The target is the UPF0098 protein from Nonomuraea glycinis.

Target sequence: MLAMLASTGCTAFFGRSEASEIARINVSSPDLREGKPLPRQHSCKGREGSPALRWSSQPLSKAKSIAIVVDSHTPSTSAVHWVLYNIPATTTELGPDSAESLPEGSSQAKVTSSKVGYEPPCNDKGTYRFSVYTLSARVDVQEGASLSEILKKIADKTIARGRLTVVDIE

Starting minibinder sequence: MEKENEKEELIKLLIELQKIASKYPDGDDKFDFFFMEAWDVIKHDKEEKYEEMLKEAKEYLNKFKKLQ

Predicted starting complex, target first:
């Protein structure tokens, strides 16, 4: 007896949406406040380097690494200020100035200014986004890989994201 | 000369895209990464990539106009 089980629901449509959707996580910082200016000490006017960041714990069955991307938008341009990747998936925070003292196993990219590490924001007017990405795999790149290559690999592996946005510099 | 025109067109498209994308605060992570790459291409004058970036920018513009 051949029985054909026909699905009459819209499962194919929802399946595609679920496959492309990423989860959200919370990002916070003792040094930053959403919608407020970046403190001067974490800008080019100060010497304290990268701010501290904290984020939600991740579903470890799928989370294999963490990446952090800091970018800026002004009305006429944009830039990347920090890319830290291959942070262990069990890590949920960075202390201040972590660009000088990386989590074990992690690496930094050469950013838009061509600096490796945290390029302090220097435009007094702008939106600066501190994004934390949960990745399904570690980023596998050769020494000297371009910013474009690293960003594409982060994009391809992202399963969750959180973001903290500051506006202008004190 | 033709590369200079492509660069100027790309800059104009990216500025337009930023204005449109700012109306959708949930964001689009693939667009975010494209946008960061495109500005890196402009900053370092990677002329061999302008045609590719222009094509992608136009595709994102079409996508975002359908959301309006």
């Amino acid at each position: 007896m051949l029985a054909m089980l026909a699905s009459t629901g819209c499962t194919a449509f929802f399946g595609r949406s679920e496959a492309s959707e990423i989860a959200r996580i919370n990002v916070s910082s003792p040094d930053l406040r959403e919608g407020k200016p970046l403190p001067r000490q974490h800008s080019c006017k100060g010497r304290e380097g990268s701010p501290a960041l904290r984020w939600s714990s991740q579903p470890l069955s799928k989370a294999k690494s963490i990446a952090i991307v800091v970018d800026s938008h002004t009305p006429s341009t944009s830039a990347v200020h920090w890319v830290l990747y291959n942070i262990p998936a069990t890590t949920t925070e960075l202390g201040p100035d972590s660009a000088e003292s990386l989590p074990e196993g992690s690496s930094q990219a050469k950013v838009t200014s061509s600096k490796v590490g945290y390029e302090p924001p220097c435009n007094d007017k702008g939106t600066y986004r501190f994004s934390v990405y949960t990745l399904s795999a570690r980023v596998d790149v050769q020494e000297g890989a371009s910013l474009s290559e690293i960003l594409k690999k982060i994009a391809d592996k992202t399963i969750a994201r959180g973001r903290l946005t500051v506006v202008d510099i004190e | 000369m033709e590369k200079e025109n492509e660069k100027e067109e790309l800059i104009k498209l990216l500025i337009e895209l930023q204005k449109i994308a700012s109306k959708y605060p949930d964001g689009d992570d693939k667009f975010d990464f494209f946008f960061m790459e495109a500005w890196d291409v402009i900053k370092h004058d990677k002329e061999e990539k302008y045609e590719e970036m222009l094509k992608e920018a136009k595709e994102y513009l079409n996508k975002f106009k359908k959301l309006q």

Every structure and binding effect described here is a model's prediction, and none is an experimental finding.

## Round 1: Ile15, Asp29, Asp32

In predicted binding, is a binder with p.Ile15Leu, p.Asp29Ile and p.Asp32Tyr an improvement or a regression from the start? A large regression.

Both aspartates, in the binder's second helix, lose salt bridges: Asp29 to the target's Arg161, and Asp32 to its Arg129, Arg161 and Arg163. Ile29 instead touches target Tyr133 and Thr158, Tyr32 hydrogen-bonds to target Asp71, and Leu15 keeps its contact with target Ser76. Removing two acids beside an arginine cluster is the likely cost. The starting design remains the current lead.

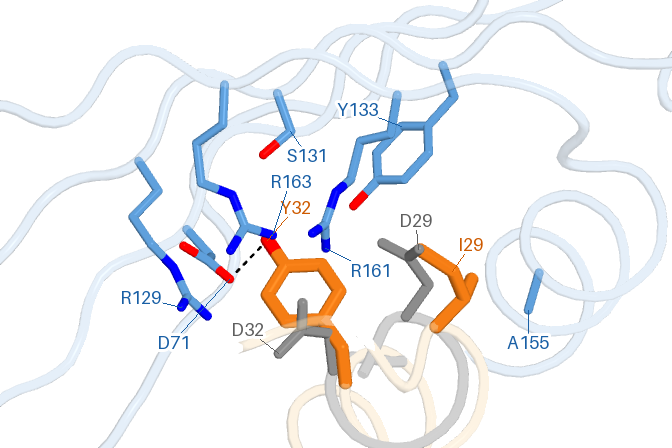
Substitutions p.Asp32Tyr and p.Asp29Ile near target Arg129, Tyr133, Arg161 and Arg163, with old side chains gray, new ones orange and target residues blue. In every panel, a dashed line is a polar contact in that particular model; some don't hold up in repeat predictions, and the text doesn't count them.

## Round 2: Glu37, Glu52

Can p.Glu37Gly with p.Glu52Arg out-bind the current lead? No, it is predicted to fall short.

Glu37 rests against the target's Ser148 and pairs with its Lys152, whereas glycine only grazes that helix. Arg52, in the binder's third helix, finds no lasting partner. Glycine offers little surface and tends to loosen helices, which may explain the decline.

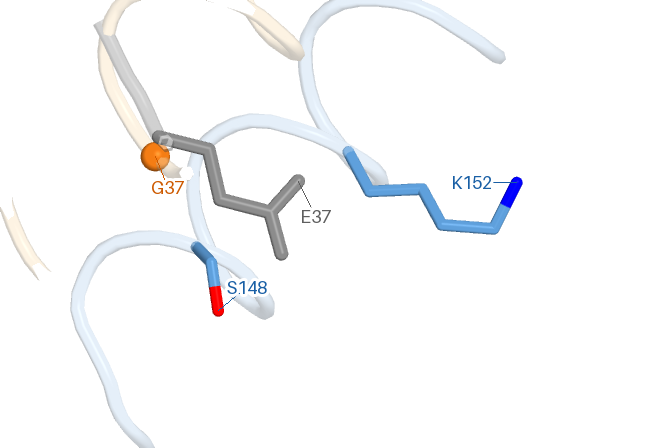
Substitution p.Glu37Gly beside target Ser148 and Lys152.

## Round 3: Asp32, Asp40

Are p.Asp32Glu and p.Asp40Ser together good or bad for predicted binding? Very bad.

The model cannot place this variant reliably. Asp32 had faced the target's arginines and Asp40 its Leu147. Glutamate keeps the charge, and the old contacts do not explain so large a drop.

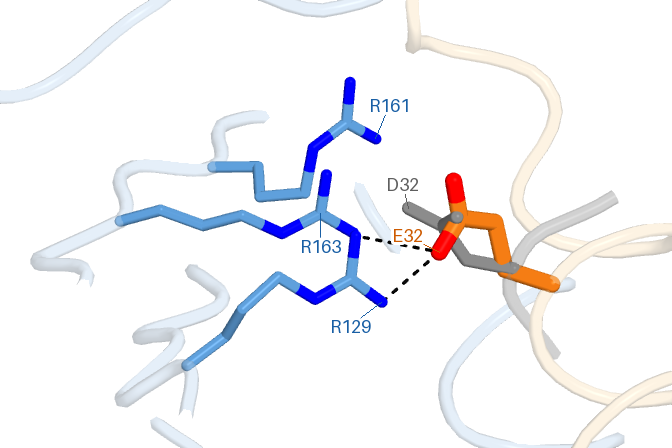
Substitution p.Asp32Glu with target Arg129, Arg161 and Arg163.

## Round 4: Phe35, Trp39, Asp40

Is it true that p.Phe35Leu, p.Trp39Ala and p.Asp40Ser would impair recognition of the target? True, and severely, in the prediction.

Again no dependable binding arrangement emerges. In the current lead, Phe35 lies against target His73 and Ser78, while Trp39 covers target Ser76, Thr77 and Ser78. Alanine cannot replace that broad ring, making it a plausible culprit, though its effect is not isolated.

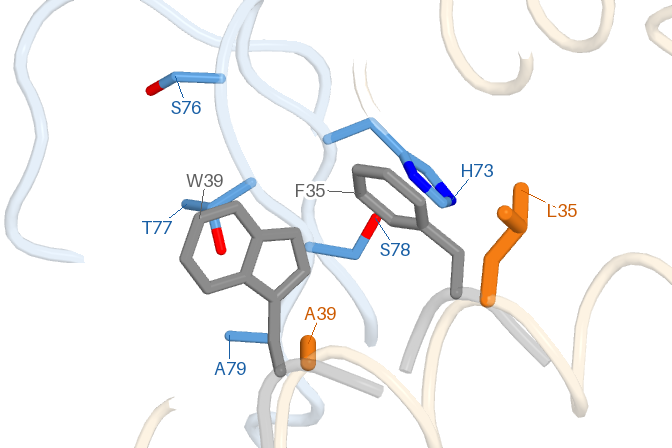
Substitutions p.Trp39Ala and p.Phe35Leu near target His73, Ser76, Thr77 and Ser78.

## Round 5: Asp32

Does p.Asp32Phe alone bring an improvement or a regression in modelled binding? A regression.

Three salt bridges give way to contacts with target Asp71 and Val80. The binder shifts, its Gln18 gaining hydrogen bonds while its Asp26 loses hold of target Arg24 and Arg161. This single substitution suggests that a nonpolar ring is a poor trade for negative charge here.

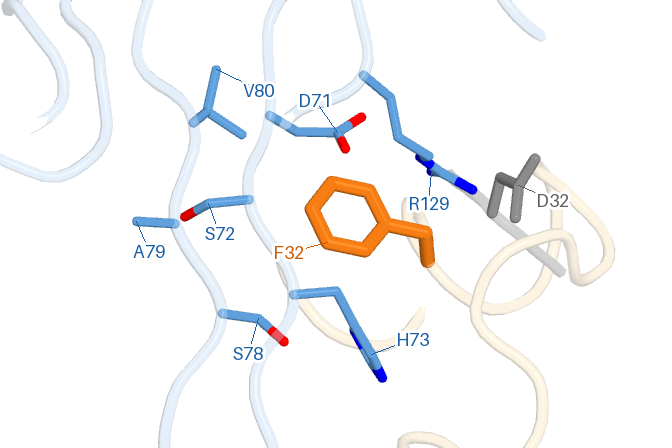
Substitution p.Asp32Phe among target Asp71, Val80 and Arg129.

## Round 6: Asp29, Asp32, Asp40

Can the variant with p.Asp29Glu, p.Asp32Asn and p.Asp40Glu out-bind the current lead? No, it is computed to fall far short.

Its position on the target is uncertain. Both glutamates preserve charge, but Asn32 is neutral and cannot form Asp32's salt bridges. That fits a need for an acid at 32, without clearing the other substitutions.

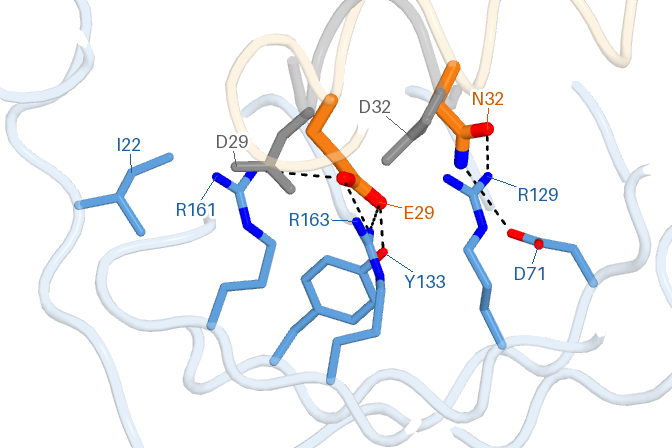
Substitutions p.Asp29Glu and p.Asp32Asn near target Ile22, Arg129, Arg161 and Arg163.

## Round 7: Gln18, Asp26

Good or bad for binding: p.Gln18His with p.Asp26Arg? Very bad, the model predicts.

No trustworthy complex results. Gln18, in the binder's first helix, had touched target His73 and hydrogen-bonded to the backbone of target Thr74. Asp26, in a loop, had paired with target Arg24. Arginine there could be repelled, although histidine may also be a poor stand-in for Gln18.

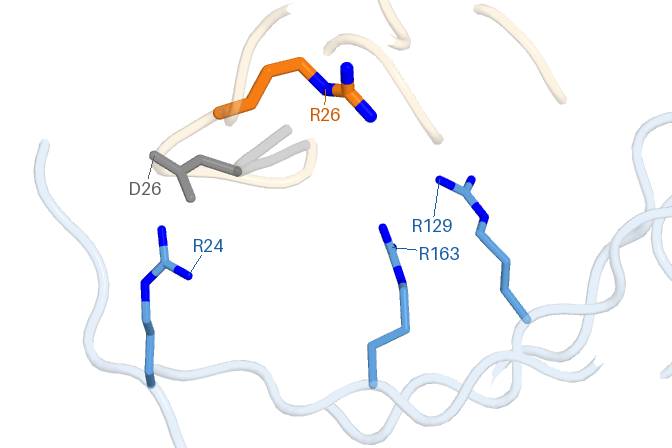
Substitution p.Asp26Arg laid onto the earlier design's pose, with target Arg24, Arg129 and Arg163.

## Round 8: Asp32, Phe33

Suppose we say that p.Asp32Tyr and p.Phe33Asn would impair recognition. True? True, predicted recognition suffers badly.

The model settles on no convincing placement. Besides losing the acid at 32, the binder loses Phe33's fit against target Tyr133, Leu151, Ile154 and Ala155. Small, polar asparagine seems ill suited to that hydrophobic patch, but either loss could be responsible.

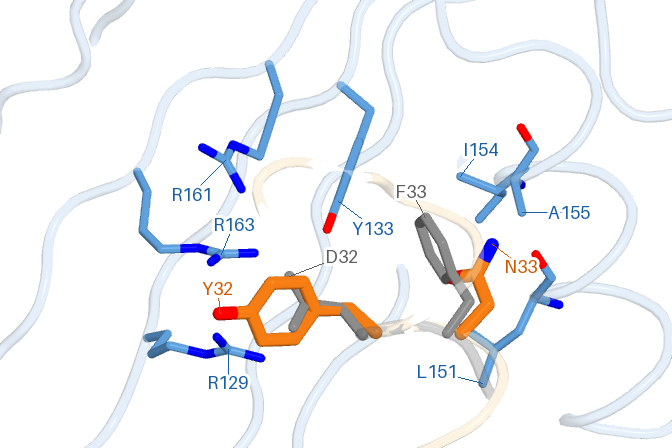
Substitutions p.Asp32Tyr and p.Phe33Asn laid onto the earlier design's pose, with target Tyr133, Leu151, Ile154, Arg161 and Arg163.

## Round 9: Asp26, Phe35

For predicted binding, is p.Asp26Glu with p.Phe35Val an improvement or a regression? An improvement, and this becomes the current lead.

Glu26 keeps the salt bridge to target Arg24 but drops the backbone hydrogen bond to target Arg161. Val35 only brushes target His73 and Ser78. With contacts lost elsewhere too, the interface does not explain the gain, though it does suggest that the ring at 35 is dispensable.

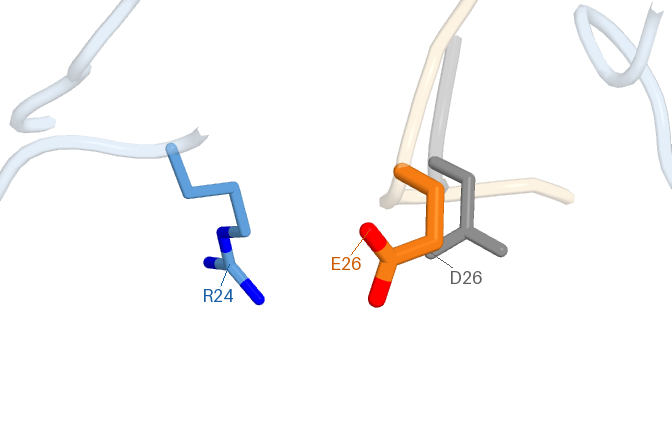
Substitution p.Asp26Glu beside target Arg24.

## Round 10: Glu37

Can p.Glu37Ile out-bind the current lead? Yes, by prediction it can, and it is carried forward.

Isoleucine gives up the salt bridge to target Lys152, yet still touches that residue and target Ser148, and adds target Leu151. The gain comes even though binder Met36 leaves Leu151 and binder Lys49 now sits near the like-charged Lys152. Nonpolar coverage of this helix apparently matters more than the charge pair.

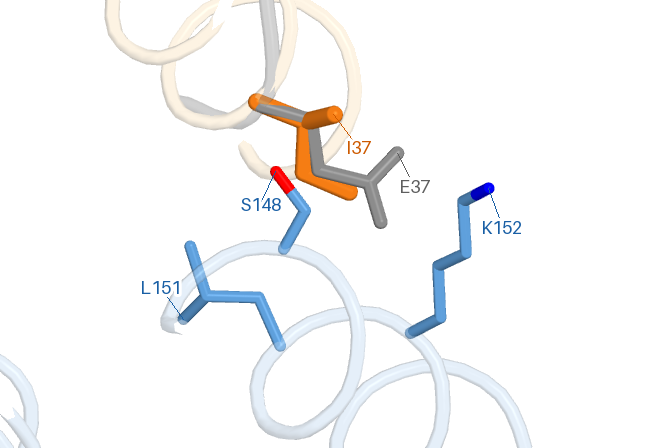
Substitution p.Glu37Ile against target Ser148, Leu151 and Lys152.

## Round 11: Glu26, Asp29

Is the pairing of p.Glu26Leu and p.Asp29Glu good or bad for modelled binding? Neither, so the current lead stays.

Leu26 lacks the backbone hydrogen bond to target Arg161 that Glu26 shows in this comparison. Glu29 still touches target Ile22 but loses salt bridges to target Arg24 and Arg161. Binder Asp32 picks up Arg161, perhaps compensating.

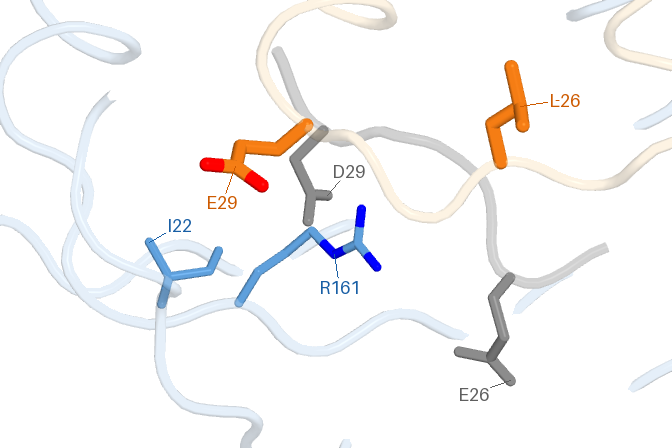
Substitutions p.Asp29Glu and p.Glu26Leu near target Ile22 and Arg161, with the old binder laid onto the new pose.

## Round 12: Ile11, Asp40, Lys46

Would p.Ile11Lys, p.Asp40Asn and p.Lys46Gln impair recognition? No, recognition is predicted to improve, and all three join the current lead.

Position 11 has no stable target contact before or after. Asn40 stays on target Leu147 but loses a hydrogen bond to target Ser148, and Gln46 gives up a faint touch on target Ser146 and Ser148. Binder Lys49 no longer crowds target Lys152, which may relieve repulsion, but no one substitution can take the credit.

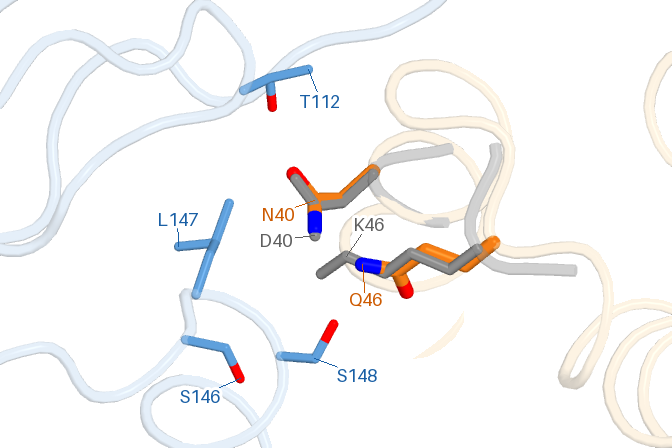
Substitutions p.Asp40Asn and p.Lys46Gln near target Ser146, Leu147 and Ser148.

## Round 13: Met36, Lys43

Do p.Met36Gln and p.Lys43His make for an improvement or a regression in computed binding? A large regression.

Met36 lies across target Val69, Asp71, Val80 and Leu151. Gln36 hydrogen-bonds to Asp71 but abandons Val69 and Leu151, and the binder moves. His43 retains the contact with target Thr112, so suspicion falls mainly on placing a polar amide in a largely hydrophobic site.

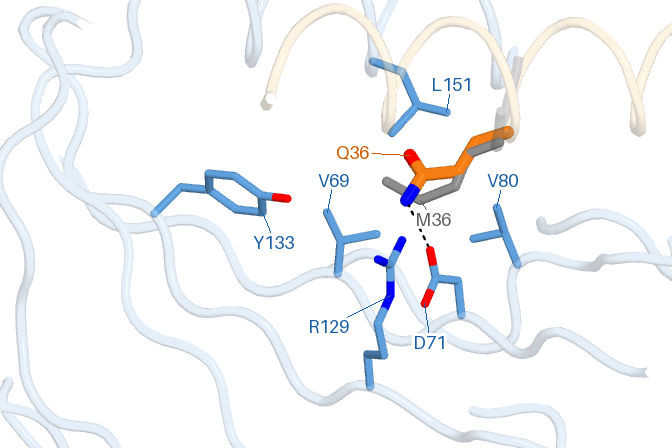
Substitution p.Met36Gln among target Val69, Asp71, Val80 and Leu151.

## Round 14: Glu26, Ile37

Can p.Glu26Gln with p.Ile37Pro out-bind the current lead? No, the prediction puts it far behind.

Gln26 gains hydrogen bonds to target Arg24 and Arg161, but Pro37 keeps only target Ser148, losing Leu151 and Lys152. The binder shifts and picks up contacts with target Phe13. Proline lacks the backbone hydrogen that a helix needs, so it probably distorts the binder's main binding helix.

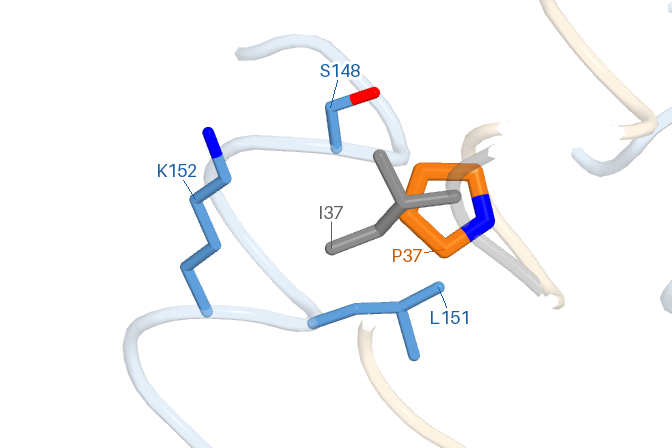
Substitution p.Ile37Pro beside target Ser148, Leu151 and Lys152.

## Round 15: Asp32, Asn40

Good or bad for predicted binding: p.Asp32Glu with p.Asn40Ser? Good, and the variant becomes the current lead.

Glu32 keeps the salt bridges to target Arg129 and Arg163, and Ser40 stays against target Leu147. Binder Gln18 trades a hydrogen bond to target Ser78 for bonds to the backbone of Thr74 and Thr77, while binder His44 gains one to the backbone of target Val111. Binder Phe33 loses target Leu151. The new hydrogen bonds may account for the gain. These same two residues fare very badly in round 3, so their effect appears to depend on the rest of the binder.

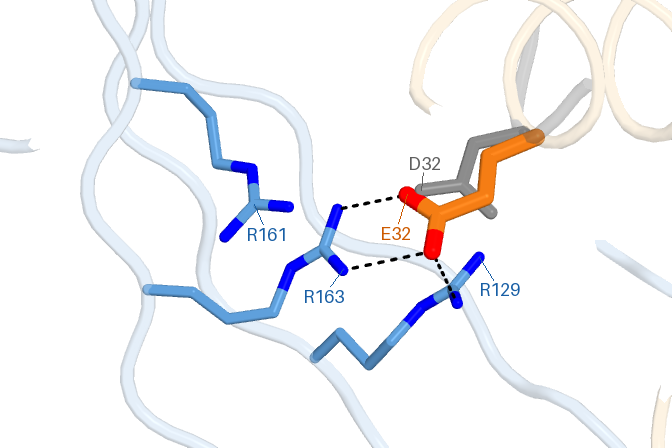
Substitution p.Asp32Glu facing target Arg129, Arg161 and Arg163.

## Round 16: Gln18, Glu26, Glu48

Is it true that p.Gln18Arg, p.Glu26Ile and p.Glu48Asp would impair recognition? True, according to the model.

Arg18 touches target His73 and hydrogen-bonds to target Ser78, replacing Gln18's bonds to the backbone of target Thr74 and Thr77. Positions 26 and 48 have no persistent partner in either design. The visible loss is at 18, but the other substitutions could act through the binder's own fold.

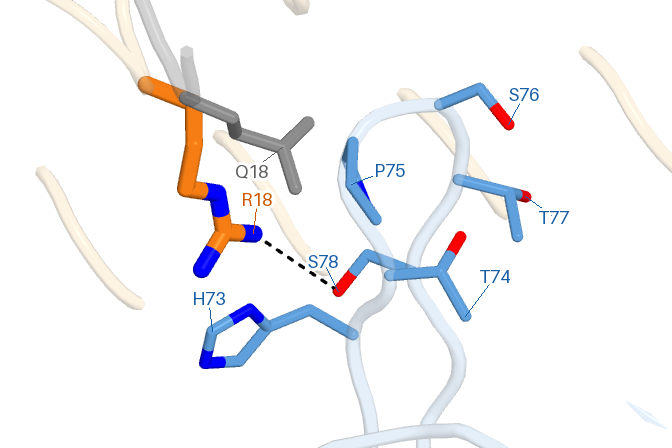
Substitution p.Gln18Arg near target His73, Thr74, Thr77 and Ser78.

## Round 17: Ile20

Is p.Ile20Leu an improvement or a regression in predicted binding? Neither; it performs on par and is not kept.

Neither side chain at this first-helix position engages the target consistently, and exchanging similar hydrophobic residues there would be expected to change little.

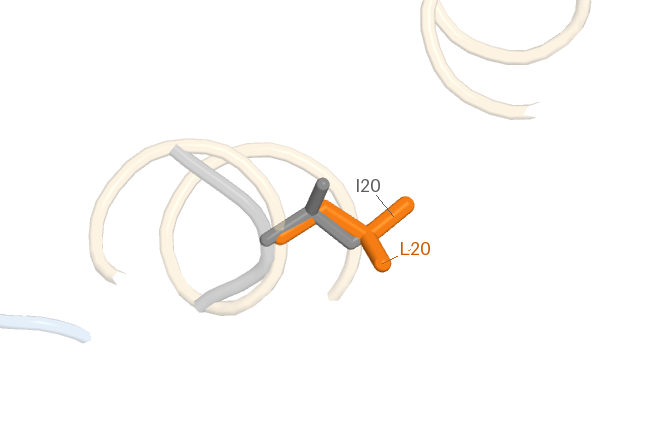
Substitution p.Ile20Leu, with no target residue close enough to draw.

## Round 18: Gln18, Val35, Met53

Can a binder with p.Gln18Arg, p.Val35Gln and p.Met53Lys out-bind the current lead? No, it is predicted to fall far short.

This time Arg18 keeps the backbone hydrogen bonds to target Thr74 and Thr77, so their loss cannot explain both arginine results. Gln35 loses a slight contact with target Ser78, Lys53 brings positive charge close to target Lys152, and binder Gln46 loses the hydrogen bonds it now makes to target Ser146 and Ser148. Repulsion is one plausible cause among several.

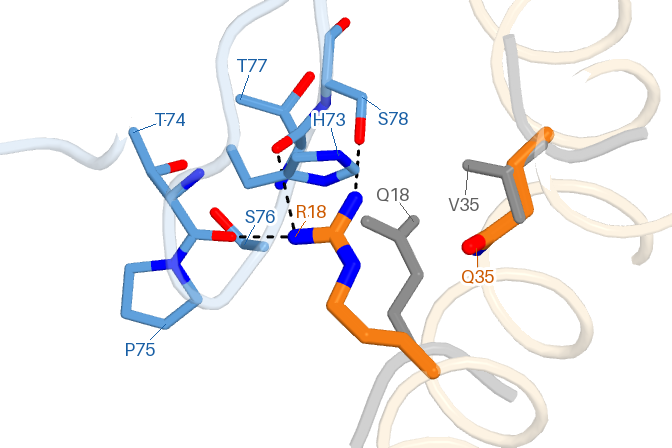
Substitutions p.Gln18Arg and p.Val35Gln near target His73, Thr74, Thr77 and Ser78.

## What the target wants

The best design overall comes from round 15. It carries p.Ile11Lys, p.Asp26Glu, p.Asp32Glu, p.Phe35Val, p.Glu37Ile, p.Asp40Ser and p.Lys46Gln, and is predicted to bind far better than the start, with a confidently modelled interface.

Final sequence: MEKENEKEELKKLLIELQKIASKYPEGDDKFEFFVMIAWSVIKHDQEEKYEEMLKEAKEYLNKFKKLQ

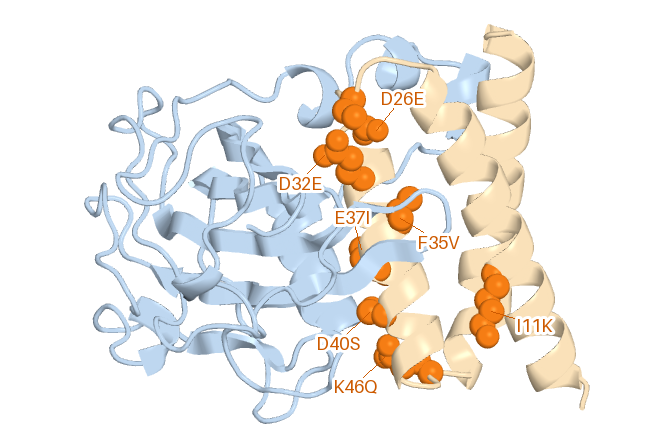
The whole final complex, with the target pale blue, the binder pale orange and side chains that differ from the start as orange spheres.

The predictions favor an intact second helix with acids facing the target's arginines, above all at binder position 32, where glutamate pairs with target Arg129 and Arg163. Binder Asp29 adds a less critical link to target Arg161. Beside these belong hydrophobic side chains: Phe33 on target Tyr133, Ile154 and Ala155, Met36 on target Val69 and Val80, Ile37 on target Leu151, and Trp39 on target Thr77 and Ser78.

Around this core, the favored binder uses Gln18, His44 and Gln46 for hydrogen bonds, with Ile15 on target Ser76, Ser40 on target Leu147 and Lys43 on target Thr112. Position 35 needs no ring, and positions 20 and 26 tolerate some change.

The predictions argue against losing the acid at 32. More tentatively, because these substitutions come in combination, they disfavor polar residues at 33 and 36, glycine or proline at 37, a small residue at 39, replacing Gln18, and new positive charge near the target's Arg24 or Lys152.